A phenylalanine sits on a helix of the DUF2642 domain-containing protein from Turicibacter, in a site that continues across a short loop and onto several strands. Greasy side chains mingle there with charged ones and with backbone groups available for hydrogen bonding. This site was the target for an antibody Fv.

Target sequence: MTSLGEVQLEGYYDLFVYETLFSVIGATLKIQMSTGSIEGKLIGAKPDHVILESNGNTFFIRIKEIVWIMPVK

Starting antibody: VH: QVQLVQSGAEVKETGESLNISCKVSGNSFNRYYVSWVRQMPGNGLEWMGRISLLFSVINYRPSFQGHVTISADKSTSTAYLQWRSLKASDTAMYYCARDGFILSPGGYLLETIDIWGQGTMVTVSS VL: EIVMTQSPLTLPVTPGAPASISCRSSQSLVNFDGSSLLDWYLQKPGQSPQLLIYLASTRASGVPDRFSGSGSGTDFTLKISRVEAEDVGVYYCMQTRDGYDFGQGTRLEIK

Every structure and outcome here was computed, not measured, and may be mistaken. Numbering runs sequentially along each chain. Antibody residues are marked VH or VL, and unmarked residues belong to the target.

At the start, VH CDR-H1 and CDR-H2 gathered around the target helix, while CDR-H3 stretched from that phenylalanine, F22, to the strands around A45. VL met the strands near K41, I43 and I51.

## VL position 32

VL F32→V, in CDR-L1, ranked worse than the starting design. The phenylalanine had rested against target I43, G44 and I51, and with valine the complex could not be modelled reliably. Valine is also hydrophobic, but may have been too short to cover this patch.

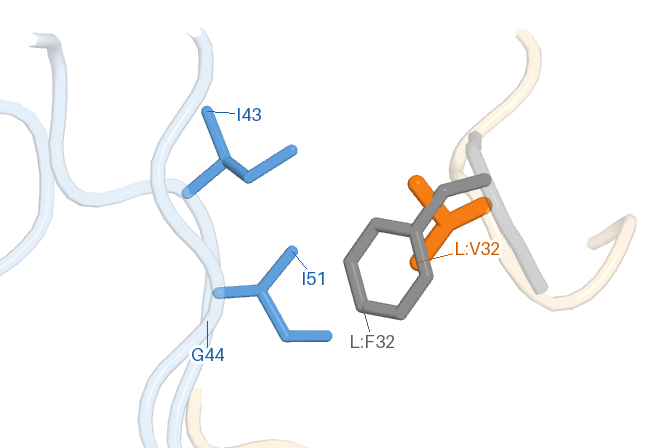
VL F32→V beside target I43, G44 and I51, with the old side chain gray, the new one orange and target residues blue. In every panel, a dashed line is a polar contact in that particular model; the text follows the consensus of the predictions, so the two can differ.

## VH positions 31 and 109

VH R31→Y/L109→Y weakened predicted binding. In CDR-H1, VH R31 had formed a salt bridge with E19, which tyrosine cannot do. In CDR-H3, VH L109 had nestled against F22, I25 and A45, sharing a backbone hydrogen bond with A45. The new arrangement was uncertain, and neither mutation could be singled out.

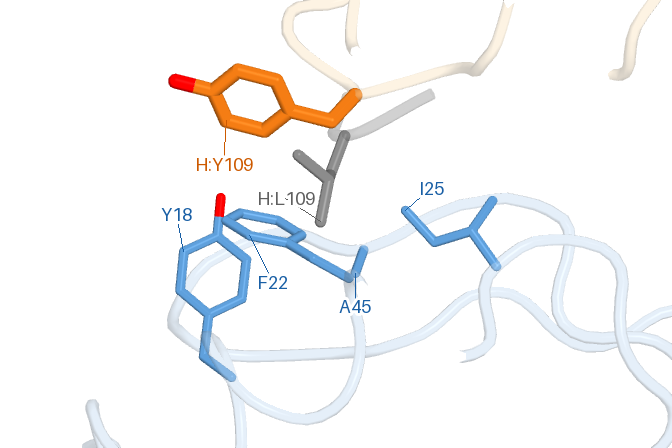
VH L109→Y with target Y18, F22, I25 and A45.

## VH positions 33 and 109

With VH Y33→W/L109→Y, the design ranked worse. VH Y33 in CDR-H1 had leaned on S23 and V24 and hydrogen-bonded to the backbone of I25. Both mutations added bulk near the helix, but no dependable structure emerged to show what that bulk did.

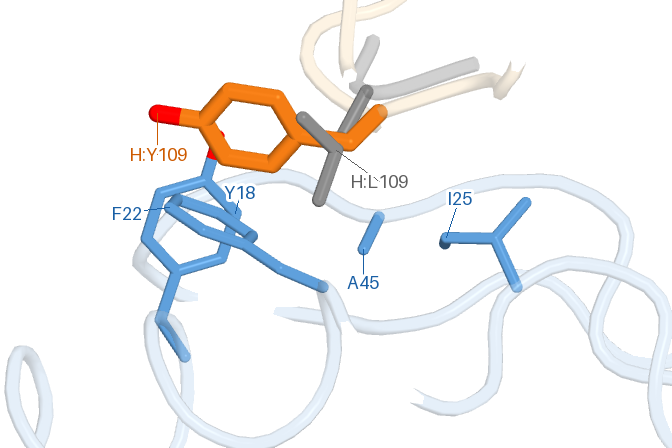
VH L109→Y laid onto the earlier design's pose, near target F22, I25 and A45.

## VH positions 31 and 109 again

Predicted binding was weaker for VH R31→I/L109→Q. Isoleucine removed the charge that had paired with E19, and glutamine brought a polar amide to the leucine's greasy spot beside F22 and I25. Either might have been costly, though the binding geometry was too uncertain to tell.

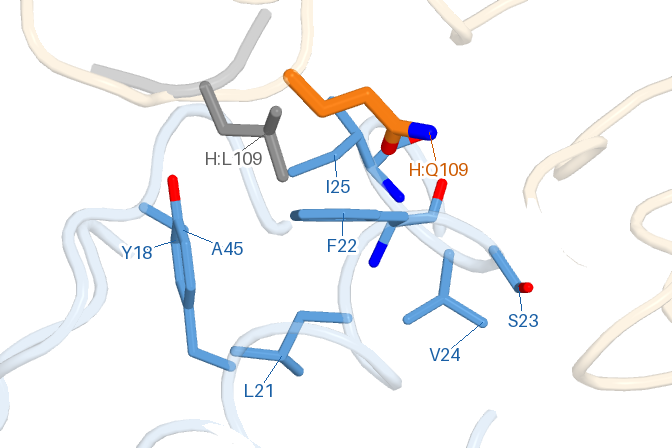
VH L109→Q laid onto the earlier design's pose, near target Y18, F22, I25 and A45.

## VH positions 50 and 108

VH R50→K/Y108→L ranked worse. VH R50 in CDR-H2 had only grazed I25, G26 and A27, whereas VH Y108 in CDR-H3 had lain across A45, K46, H49 and I51 and hydrogen-bonded to H49. Leucine lacks both ring and hydroxyl, making it the likelier culprit, but the variant had no trustworthy pose to confirm this.

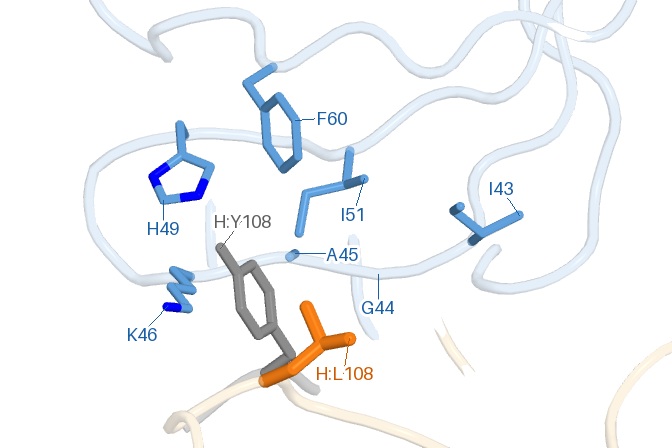
VH Y108→L among target A45, K46, H49 and I51.

## VH position 111

VH E111→I, in CDR-H3, strengthened predicted binding and became the best design so far. Both residues pressed against target I25, so the gain probably came from giving that hydrophobic side chain a matching neighbor in place of a charge. It came despite VH F55 losing contact with P71, and VH L109 with A45's side chain.

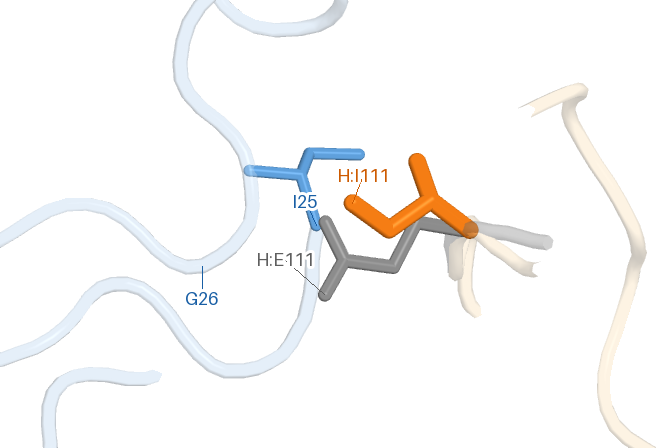
VH E111→I beside target I25 and G26.

## VH positions 101 and 108

VH F101→V/Y108→G ranked far worse than the best design so far. These CDR-H3 mutations stripped away the ring that had met F22 and the tyrosine that had covered G44, A45, K46, H49 and I51. The antibody could no longer be placed with confidence, plausibly because so much contact surface had gone.

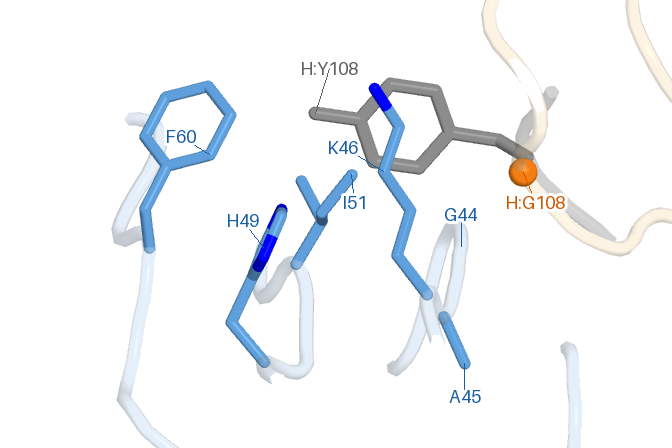
VH Y108→G with target G44, A45, K46, H49 and I51.

## VH positions 57 and 101

The design carrying VH V57→L/F101→H ranked better, and both mutations were kept. In CDR-H2, leucine preserved the valine's contact with P71. Histidine stayed against F22 and added a hydrogen bond to its backbone, something a phenylalanine ring cannot offer. VH L109 also settled back onto A45, while VH Y108 left G44. The new bond may have helped, but neither mutation was tested alone.

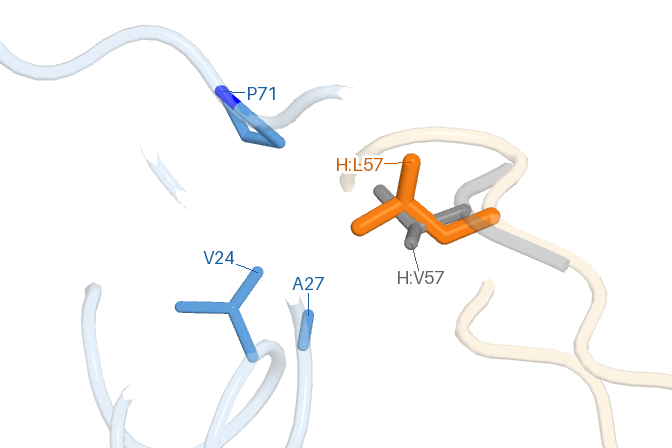
VH V57→L near target V24, A27 and P71.

## VH positions 33 and 52

Predicted binding weakened with VH Y33→R/S52→V. Arginine hydrogen-bonded to the backbone of F22 and S23, giving up the tyrosine's bond to I25 and its packing against the helix. In CDR-H2, valine touched S23 but could not reproduce the serine's hydrogen bond, and VH F55 slipped off T20. The new polar contacts apparently did not repay these losses.

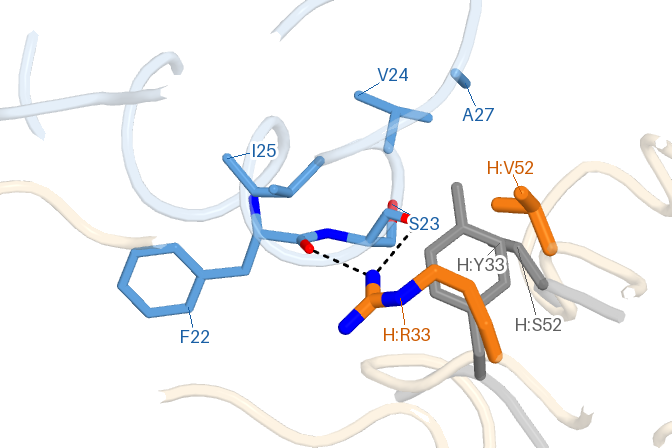
VH Y33→R/S52→V with target F22, S23, V24 and I25.

## VH positions 106 and 109

VH G106→S/L109→Y gave stronger predicted binding and was carried forward. In CDR-H3, serine kept the glycine's backbone hydrogen bond to K46. Tyrosine kept the backbone bond to A45 but rested only on F22, whereas leucine had also reached Y18, I25 and A45.

VH Y33 gained a bond to the backbone of V24, while VH S52 and VH L54 let go of S23, and VL F32 of G44. These shifts did not clearly explain the gain. The same tyrosine had appeared in two losing designs, so its companions evidently mattered.

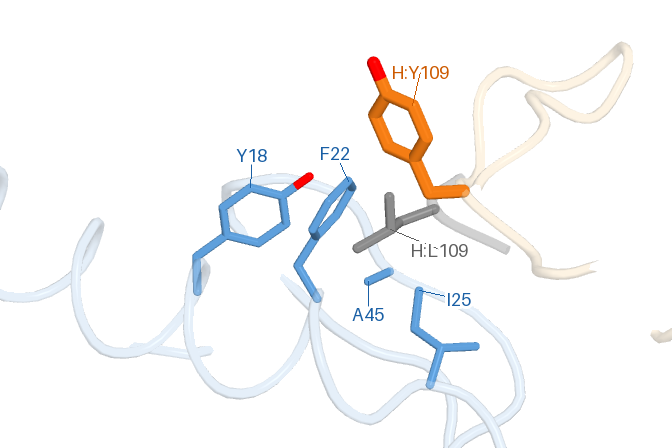
VH L109→Y near target Y18, F22, I25 and A45.

## VH positions 57 and 110

VH L57→D/L110→I ranked far worse. VH L57 had sat snugly against V24 and P71, but aspartate merely brushed A27 and P71, and VH Y33 lost its packing against I25. At VH 110 in CDR-H3, both side chains skimmed I25, I43 and G44. A charge in a nonpolar spot seemed the more likely problem.

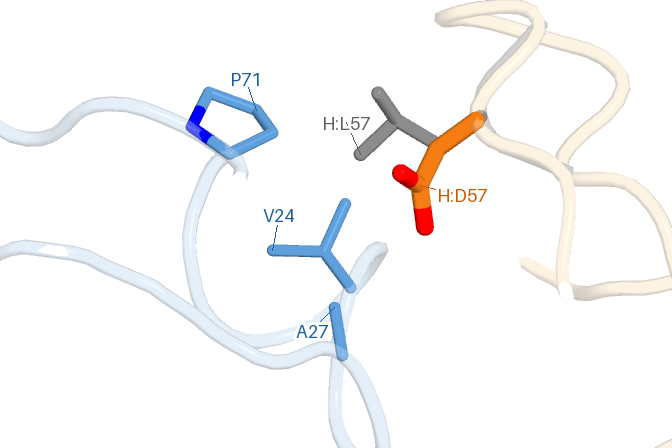
VH L57→D near target V24, A27 and P71.

## VH positions 107 and 109

For VH G107→D/Y109→A, predicted binding was much weaker. Alanine removed the ring beside F22, and aspartate replaced a CDR-H3 glycine that had just grazed K46. Despite the opposite charges, no reliable complex appeared. Glycine can adopt backbone angles that other residues resist, so the loop's shape may have suffered.

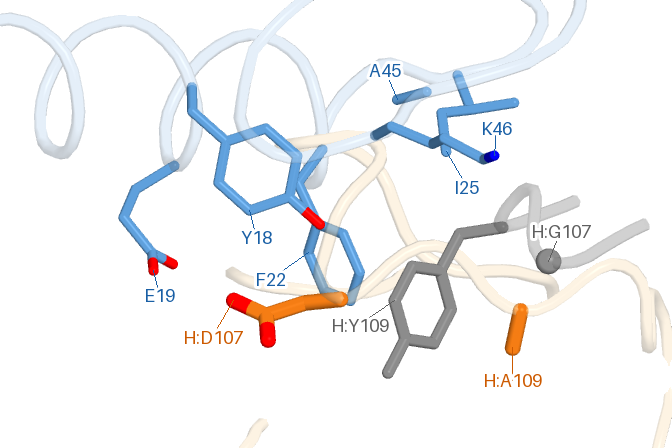
VH G107→D/Y109→A laid onto the earlier design's pose, near target F22, A45 and K46.

## VH position 110 and VL position 32

Combining VH L110→I/VL F32→I made the design rank far worse. VH 110 remained at the fringe, near I25 and I43. The VL isoleucine held on to I51 but traded I43 for F60. As with valine earlier, a branched side chain seemed a poor substitute for the ring, although VH L110→I had now featured in two large drops and could share the blame.

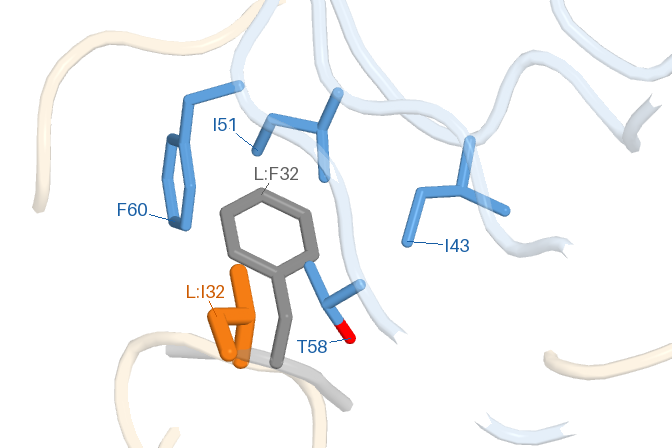
VL F32→I among target I43, I51, T58 and F60.

## VH positions 31 and 33

VH R31→H/Y33→W ranked better and became the best design so far. Histidine gave up the arginine's salt bridge with E19 and its contact with F22, only brushing S23. Tryptophan kept the hydrogen bond to the backbone of I25, lost the one to V24, and shifted its packing from V24 and I25 to A27.

VH F55 regained P71 and VH L57 moved from V24 to K73, while VL D98 lost its salt bridge with K41. Better packing along the strands may have outweighed the lost charge pairs. Tryptophan had also been part of an earlier losing design, so the credit belonged to this combination.

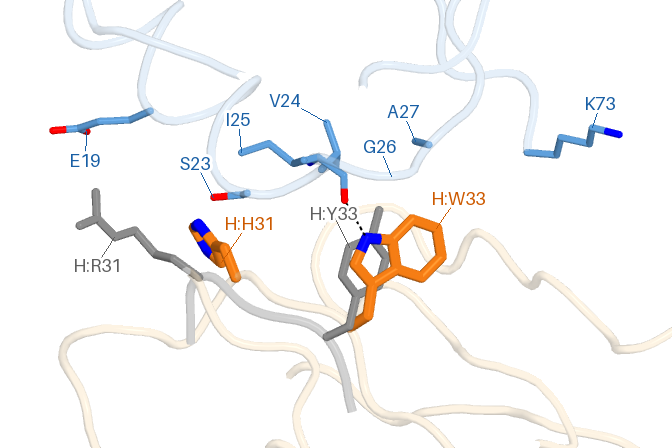
VH R31→H/Y33→W near target E19, S23, V24, I25 and A27.

## VH positions 101 and 107

Predicted binding became far weaker with VH H101→F/G107→N, and the structure was uncertain. Restoring phenylalanine removed the side chain that had hydrogen-bonded to the backbone of F22. Asparagine displaced the glycine lying lightly against A45 and K46. Phenylalanine had been tolerated earlier, while both replacements of this glycine accompanied steep declines, which cast suspicion on the asparagine.

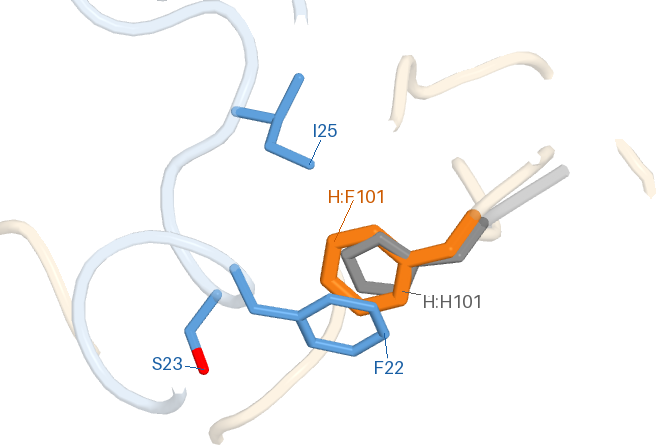
VH H101→F laid onto the earlier design's pose, beside target F22, S23 and I25.

## VH positions 59 and 111

VH N59→S/I111→V ranked worse. In CDR-H2, serine lost the asparagine's faint contact with G26 and K73. Valine still met I25, though with less surface to offer. VH W33 picked up V24 and VL D98 regained its salt bridge with K41, but VH L57 lost K73. The shorter side chains may simply have fitted more loosely.

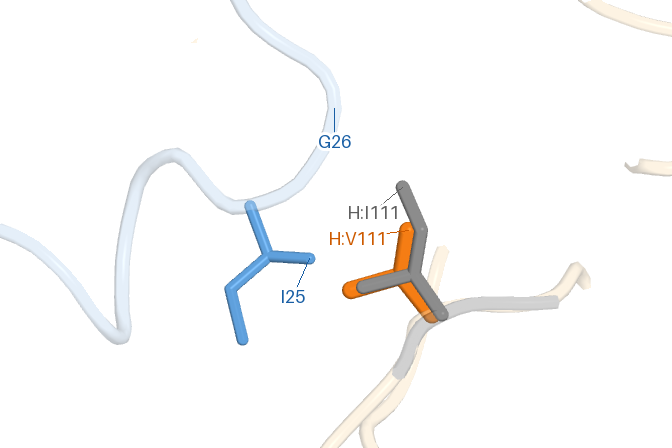
VH I111→V next to target I25 and G26.

## VH position 109

On its own, VH Y109→A weakened predicted binding. Alanine kept the backbone bond to A45 and touched both Y18 and F22. VH S52 and VH L54 even returned to S23, and VL F32 to G44. The added contacts did not account for the outcome, which suggested that a large ring against F22 was worth more than they were.

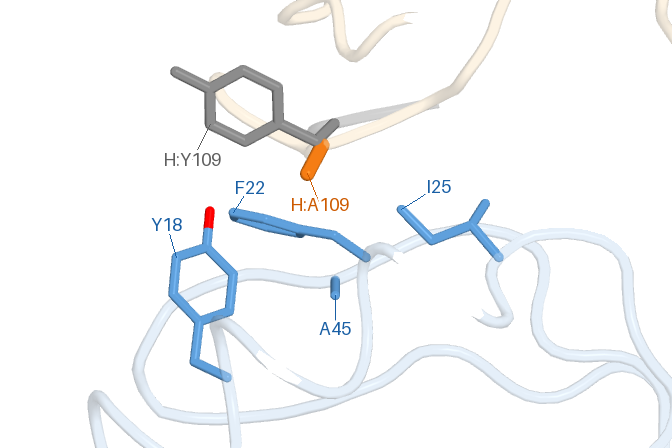
VH Y109→A with target Y18, F22, I25 and A45.

## VH positions 52 and 57

The VH S52→V/L57→T design ranked worse. Valine made firmer contact with V24 than serine had, and VH H31 gained a hydrogen bond to S23. However, threonine only skimmed A27 and P71, where leucine had lain against P71 and K73. Like aspartate, it was probably too short and polar, although VH S52→V had also been in an earlier losing pair.

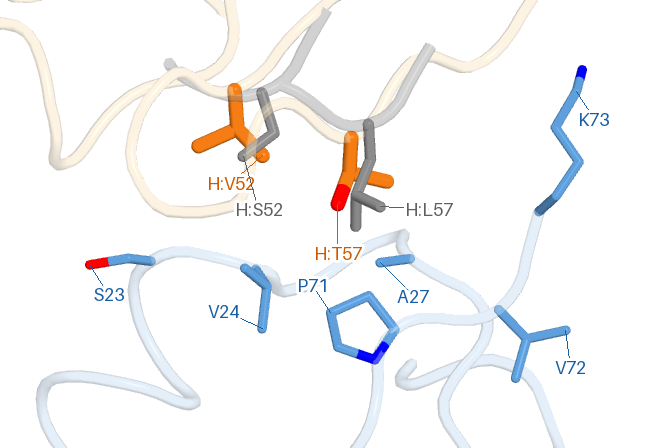
VH S52→V/L57→T near target V24, A27, P71 and K73.

## What the predictions favor

The best design overall carried VH R31→H/Y33→W/V57→L/F101→H/G106→S/L109→Y/E111→I, with VL unchanged. It ranked far better than the start, and its interface was modelled with confidence.

Final antibody: VH: QVQLVQSGAEVKETGESLNISCKVSGNSFNHYWVSWVRQMPGNGLEWMGRISLLFSLINYRPSFQGHVTISADKSTSTAYLQWRSLKASDTAMYYCARDGHILSPSGYYLITIDIWGQGTMVTVSS VL: EIVMTQSPLTLPVTPGAPASISCRSSQSLVNFDGSSLLDWYLQKPGQSPQLLIYLASTRASGVPDRFSGSGSGTDFTLKISRVEAEDVGVYYCMQTRDGYDFGQGTRLEIK

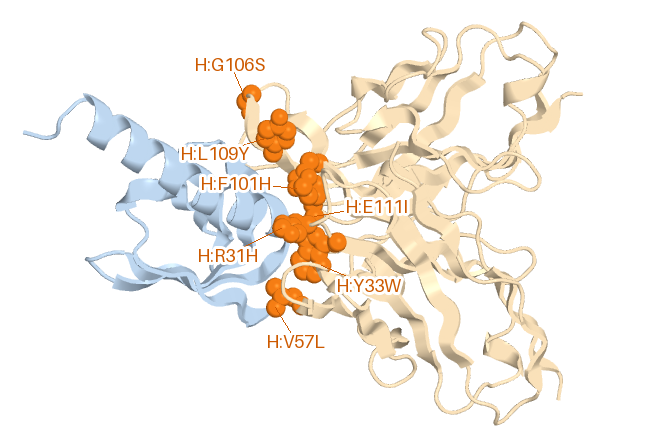
The final complex, with the target pale blue, the antibody pale orange and side chains that differ from the start shown as orange spheres.

The predictions favor hydrophobic partners for the target's greasy residues: isoleucine at VH 111 for I25, tyrosine at VH 109 for F22, and leucine at VH 57 for P71 and K73. VH F55 covers T20, V24 and P71. On the strands, they favor keeping the rings of VL F32, against I43 and I51, and VH Y108, which spans A45, K46, H49 and I51 and hydrogen-bonds to H49.

The target's backbone offers a second set of holds. VH H101 and VH W33 combine ring packing with hydrogen bonds to F22 and I25, respectively, while VH R50 bonds to G26. The antibody's own backbone reaches K46 from VH S106, A45 from VH Y109 and K41 from VL R97, which also forms a salt bridge with E53. The starting salt bridges to E19 and K41 appear dispensable.

The predictions argue against shrinking the rings at VL 32, VH 108 or VH 109, and against short polar residues at VH 57. More tentatively, since those mutations came only in pairs, they favor leaving VH S52, VH G107 and VH L110 alone. Above all, they favor nonpolar side chains large enough to cover this site, with hydrogen bonds to its backbone alongside.